# Side-chain replacements in a nanobody against a Ryr domain-containing protein

The starting design is a 113-residue nanobody (VHH) modelled against a ryanodine receptor Ryr domain-containing protein. All structures and effects described here are computed predictions, not measurements.

Target sequence: MPVDWVARICHEANRAVQALTNDPAPSPAWEDAPEWQRESAVAGVETARSGATPEQLHESWRAHKEADGWTYGDVKDADAKTHPCLVPYGELPAEQRAKDAIFHAIVRAVS

Starting nanobody sequence: EVQLVESGGGVVQPGGSLRLSCVASRITDGKYVMAWYRQTPGNQRDWLATISHIGITVYADSVKGRFTVSRDNAKNTVYLQMNSLRPEDTALYYCRDLSHSYWGQGTLVTVSS

Numbering is sequential along each chain and follows no antibody convention. The nanobody lies across two target helices and the loop between them. On the first helix, binder Lys31 forms salt bridges with target Glu35 and Glu39, while binder Val33, Leu98 and Ser99 gather around target Glu46. Binder Tyr37, Trp47 and Thr50 surround target Ser50 at the end of that helix, with Trp47 also covering the loop. Binder residues 56 to 58, in CDR2, run along target Gln56, Ser60 and His64 on the second helix.

Each mutant carries one replacement in the binder and is compared with the reference, the best design up to that point.

## CDR1 and CDR3 along the first helix

Val33Leu, in CDR1, is predicted to destabilize the complex. The original valine rests against target Glu46, whereas the leucine mutant yields no reliable binding arrangement. The longer side chain may not fit so close to the helix, and valine stays.

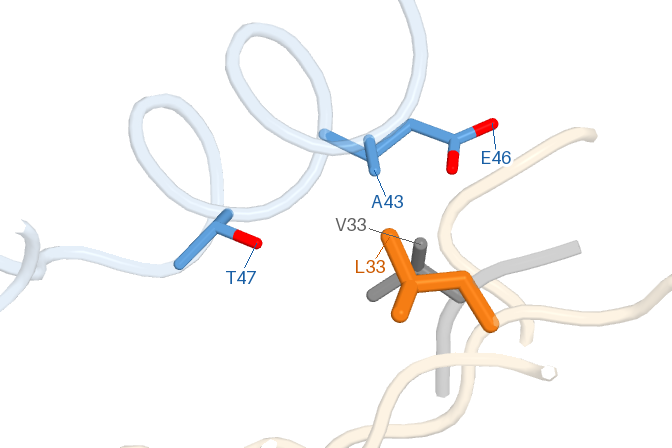
Val33Leu beside target Ala43, Glu46 and Thr47, with the old side chain in gray, the new one in orange and target residues in blue. Dashes in these pictures mark polar contacts in a single prediction; the discussion ignores those that don't recur across predictions.

Leu98Phe, in CDR3, leaves predicted stability about the same. Leucine lies against target Glu46 and Ser50, and phenylalanine keeps Ser50 while exchanging Glu46 for Arg49. The ring apparently finds room further along the helix without adding anything overall, so it is not adopted.

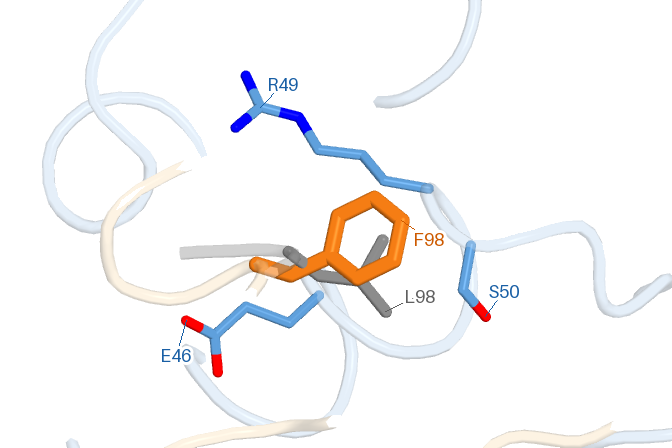
Leu98Phe with target Glu46, Arg49 and Ser50.

With Ala35Gln, in CDR1, the complex is predicted to be less stable. Alanine only grazes target Ser50, and the mutant cannot be placed on the target with confidence. A light contact need not mean spare room: glutamine may crowd the binder residues that enclose this serine. Alanine is retained.

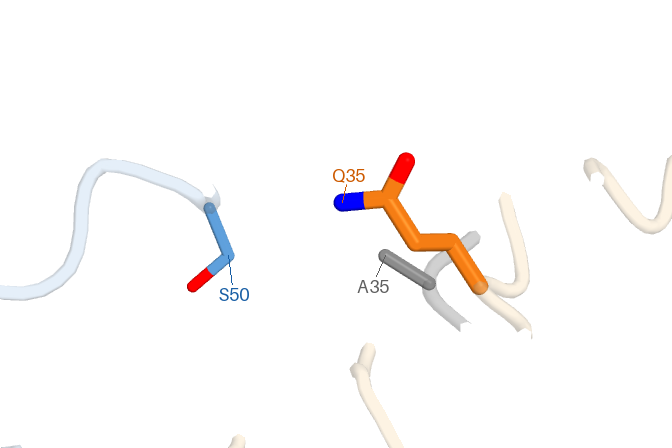
Ala35Gln next to target Ser50.

## CDR2 along the second helix

The prediction for Ile56Thr is destabilization. Isoleucine leans on target His64, while the threonine mutant has no dependable pose. Threonine is shorter and more polar, so it plausibly offers a poorer surface to the histidine ring. The reference is unchanged.

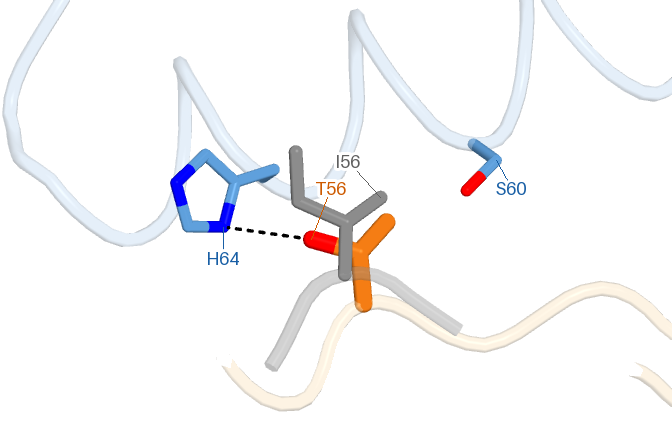
Ile56Thr near target Ser60 and His64.

Val58Arg is predicted to destabilize the complex and is discarded. Valine sits against target Gln56 and Ser60, and with arginine the binder's position becomes uncertain. A long, charged side chain is probably hard to accommodate against this uncharged stretch of helix.

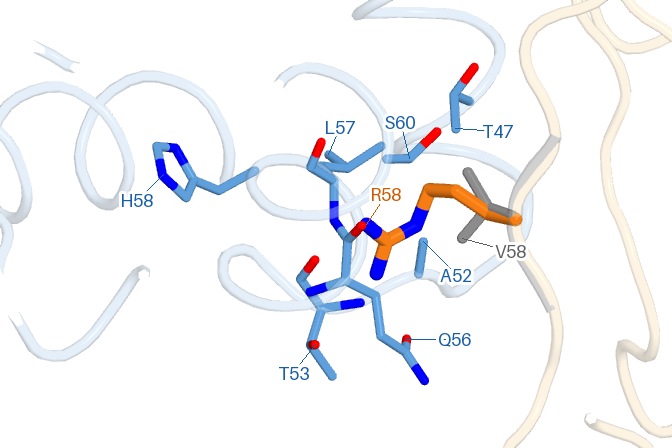
Val58Arg laid onto the earlier design's pose, among target Thr47, Ala52, Thr53, Gln56, Leu57, His58 and Ser60.

## The side chains flanking target Glu46

Leu98Val is predicted to stabilize the complex. Valine contacts target Glu46 and Ser50, just as leucine does, so the contacts alone do not explain the gain. Its compact, β-branched shape may seat CDR3 more comfortably, although the neutral phenylalanine result argues against a simple rule of size. This mutant becomes the reference.

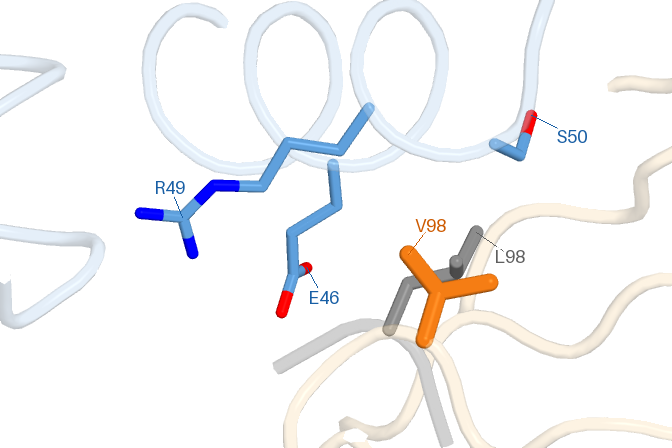
Leu98Val with target Glu46, Arg49 and Ser50.

For Val33Thr, the prediction is a more stable complex. Threonine preserves valine's packing against target Glu46 and adds a hydrogen bond to it. Nearby, binder His53 gains contact with target Val42 and its own hydrogen bond to Glu46, and binder Ile54 meets target Ala43. Threonine has nearly the shape of valine, so it likely supplies a partner for the carboxylate without the extra bulk of leucine. It is carried forward, giving the reference Val33Thr/Leu98Val.

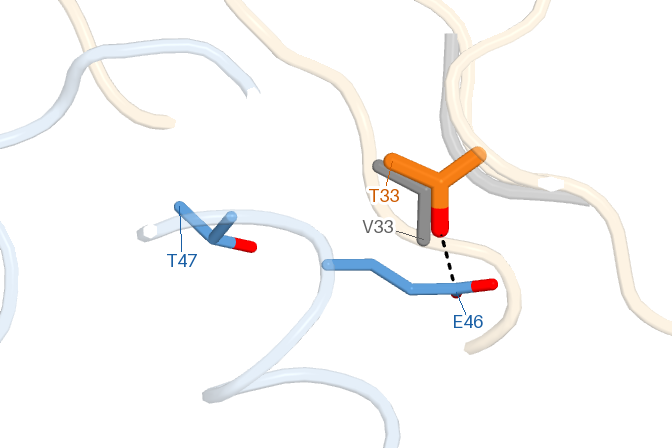
Val33Thr beside target Glu46 and Thr47.

## CDR2 across both helices

Val58Leu is predicted to destabilize the complex strongly. In the current reference, valine touches target Thr47, Gln56 and Ser60, and leucine trades Gln56 for Leu57. Binder Val98 picks up target Arg49, but binder Thr50 loses target Thr47 and binder His53 loses target Val42 and Ala43. The longer side chain seems to lever CDR2 away from the first helix. Together with the arginine result, this suggests that space at position 58 is tight, and valine stays.

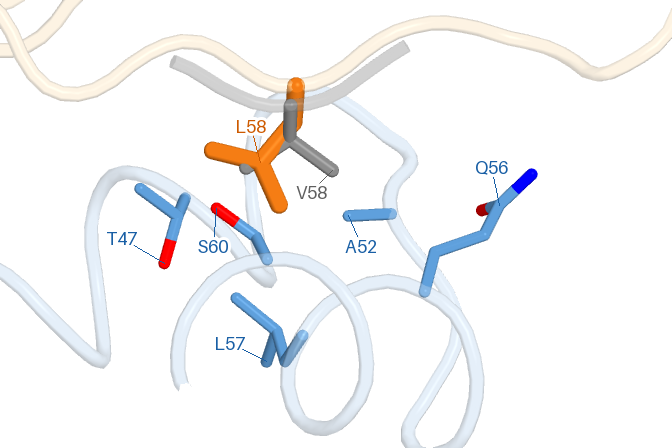
Val58Leu among target Thr47, Ala52, Gln56, Leu57 and Ser60.

His53Arg is predicted to stabilize the complex. Histidine lies over target Val42 and Ala43 and hydrogen-bonds to Glu46. Arginine keeps that packing and forms salt bridges with both Glu39 and Glu46, which lie two turns apart on the same face of the helix. Its reach and positive charge appear well matched to this pair. Binder Lys31 also regains its salt bridge with target Glu35, and binder Ile56 adds contact with target Ser60. The reference becomes Val33Thr/His53Arg/Leu98Val.

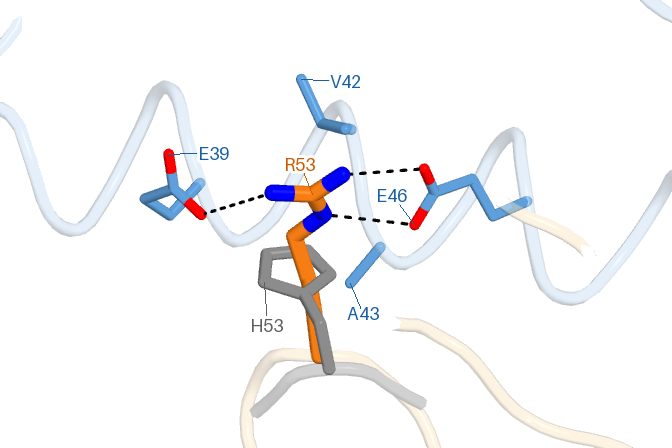
His53Arg with target Glu39, Val42, Ala43 and Glu46.

## CDR1 and CDR3 on the acidic face

Gly30Asn, in CDR1, has no appreciable effect on predicted stability. Neither residue makes a persistent contact with the target. The neighbouring binder Lys31 loses its salt bridge to target Glu35, which suggests that this peripheral pairing contributes little. Glycine is kept.

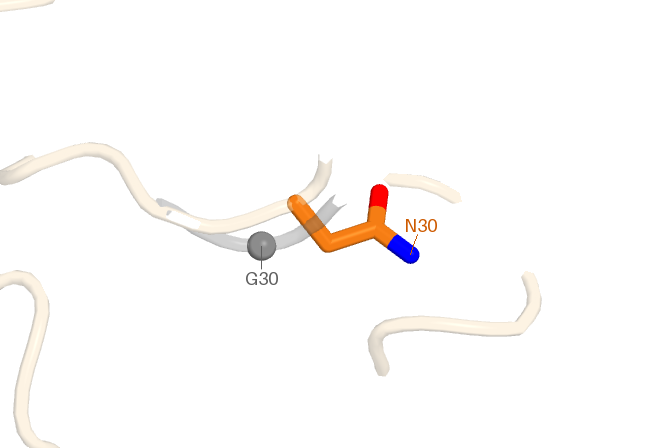
Gly30Asn, with no target residue close enough to be drawn.

Predicted stability is essentially unchanged by Ser99Thr, in CDR3. Both side chains hydrogen-bond to target Glu46, and the added methyl group finds no new partner. The two hydroxyl residues appear interchangeable here, and the reference keeps serine.

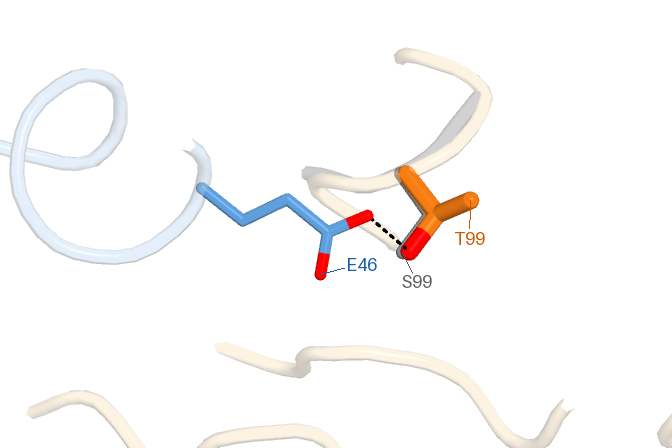
Ser99Thr next to target Glu46.

A large destabilization is predicted for Thr33Phe. The ring spreads over target Ala43, Glu46 and Thr47 but cannot make threonine's hydrogen bond to Glu46. Binder Thr50 also loses target Thr47, and binder Arg53 loses both its salt bridge to target Glu39 and its contact with Val42. As with leucine at this position, excess bulk is a likely cause, here apparently gaining local contact at the neighbours' expense. Threonine remains.

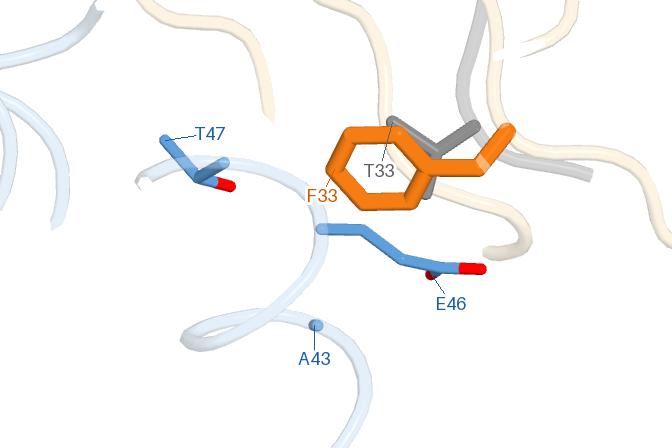
Thr33Phe against target Ala43, Glu46 and Thr47.

## The end of the first helix

Arg96Ser, at the base of CDR3, is predicted to be roughly neutral. Arginine only brushes target Arg49 and Ser50, and serine makes no lasting contact. Removing a positive charge near Arg49 might be expected to relieve repulsion, but no benefit appears and the replacement is not kept.

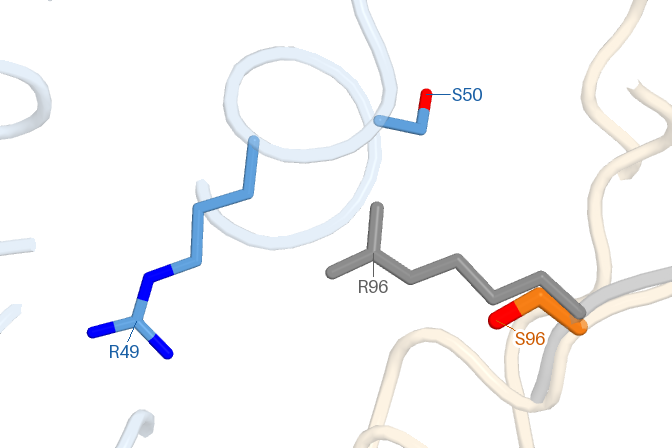
Arg96Ser near target Arg49 and Ser50.

With Arg96Gln, the complex is predicted to be about as stable as the reference. Glutamine gives up arginine's marginal contacts, while binder Tyr37 gains packing against target Ser50. Since a charged, a small and a mid-sized polar residue all fare alike, position 96 probably adds little to the interface. Arginine stays.

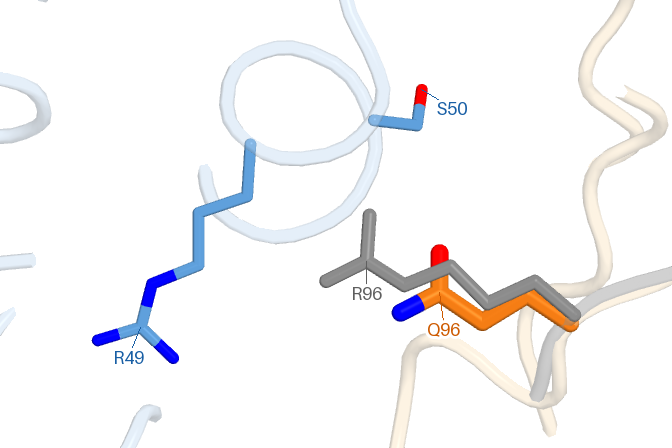
Arg96Gln near target Arg49 and Ser50.

Thr50Arg, in CDR2, is predicted to destabilize the complex severely. Threonine nestles against target Thr47 and Ser50 and hydrogen-bonds to the latter, whereas the arginine mutant has no trustworthy pose. This central site probably lacks room for a long, charged side chain, even with target Glu46 nearby. The replacement is rejected.

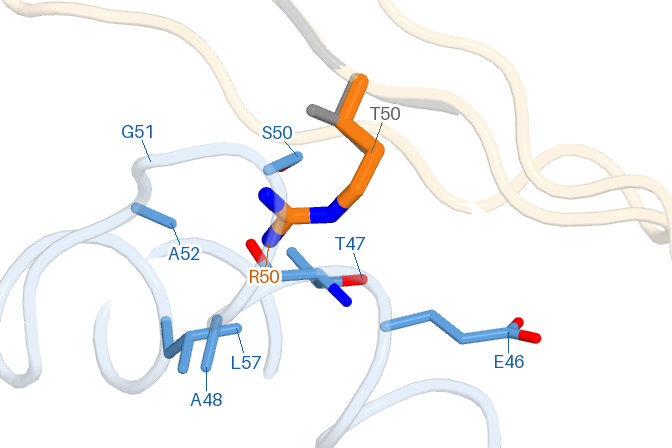
Thr50Arg laid onto the earlier design's pose, among target Glu46, Thr47, Ala48, Ser50, Gly51, Ala52 and Leu57.

## CDR3 and the tip of CDR2

Ser99Arg makes little difference to predicted stability. Serine's hydrogen bond to target Glu46 gives way to salt bridges with target Asp4 and Glu46, while binder Lys31 loses its bridge to target Glu35. Exposed salt bridges compete with water and restrict flexible side chains, which may be why the new ones bring no net gain. Serine is retained.

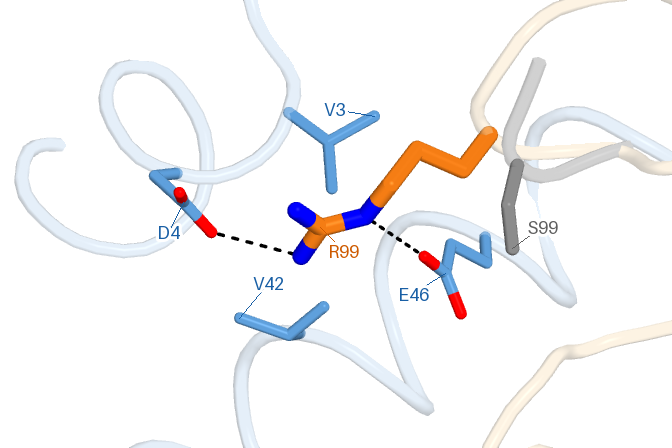
Ser99Arg with target Val3, Asp4, Val42 and Glu46.

Ile54Lys, in CDR2, is predicted neither to stabilize nor to destabilize the complex appreciably. Isoleucine covers target Glu39, Ser40 and Ala43, whereas lysine lies against His64 and forms a salt bridge with Asp68. Binder Ser52 gains a hydrogen bond to target His64, and binder Ile56 and Tyr37 gain packing on target Ala63 and Ser50, respectively. In exchange, binder Lys31 and Arg53 lose their bridges to target Glu35 and Glu39, and binder Thr50 loses target Thr47. The binder appears to shift toward the second helix, with gains and losses roughly cancelling. The reference keeps isoleucine.

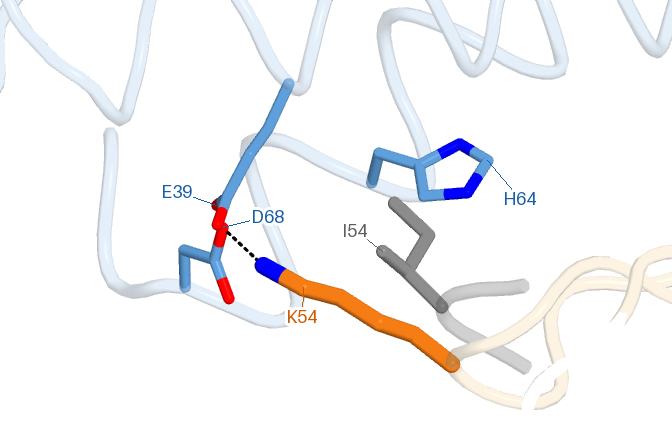
Ile54Lys with target Glu39, His64 and Asp68, the old binder being laid onto the new pose.

For Ser52Thr, also in CDR2, the computed complex is less stable. Serine makes only glancing contact with target Ala43 and Thr47. Threonine presses on Ala43, and binder Thr50 loses its contact with target Thr47. The extra methyl group may hold the loop slightly off the helix, so serine stays.

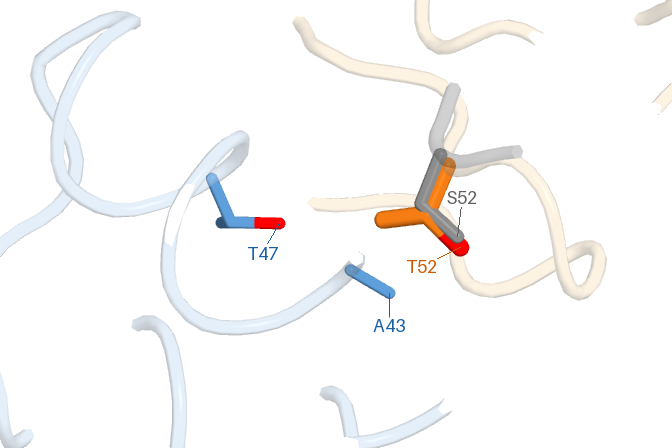
Ser52Thr beside target Ala43 and Thr47.

## What the target asks of a binder

The best design is Val33Thr/His53Arg/Leu98Val. It is predicted to form a far more stable complex than the starting nanobody, and its interface is modelled with confidence.

Best design sequence: EVQLVESGGGVVQPGGSLRLSCVASRITDGKYTMAWYRQTPGNQRDWLATISRIGITVYADSVKGRFTVSRDNAKNTVYLQMNSLRPEDTALYYCRDVSHSYWGQGTLVTVSS

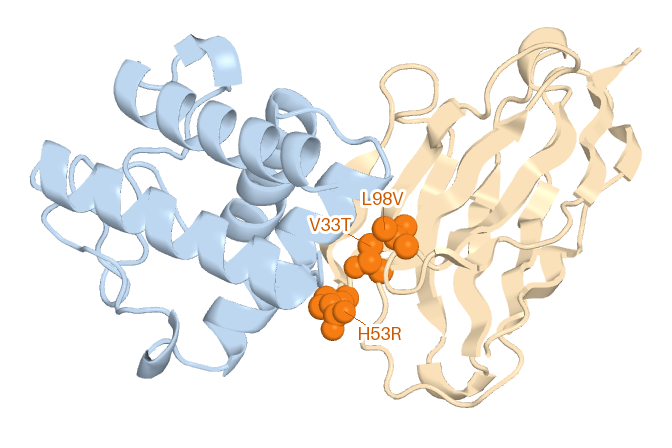
The whole final complex, with the target in pale blue, the binder in pale orange and the side chains that differ from the start as orange spheres.

The predictions favor a binder that surrounds target Glu46 with complementary side chains. These are a small hydroxyl-bearing threonine at binder position 33, a valine at 98, and an arginine at 53 that also reaches target Glu39. Serine, threonine and arginine serve about equally at position 99.

Around target Ser50, the modelled interface rests on binder Thr50 and the framework residues Tyr37 and Trp47, although the latter two are not varied here. Along the second helix, the predictions favor nonpolar Ile56 against target His64 and compact Val58 against target Gln56 and Ser60, with the backbone of binder Thr57 hydrogen-bonding to Ser60.

The main thing to avoid is added bulk where the binder lies close to the helices, at positions 33, 35, 50, 52 and 58. The shorter, polar threonine at 56 is also disfavored. Positions 30 and 96 tolerate the replacements tried, and new salt bridges from 54 or 99 bring no predicted gain. Positive charge is favored where, as at position 53, it reaches the target's acidic residues while preserving the packing around it.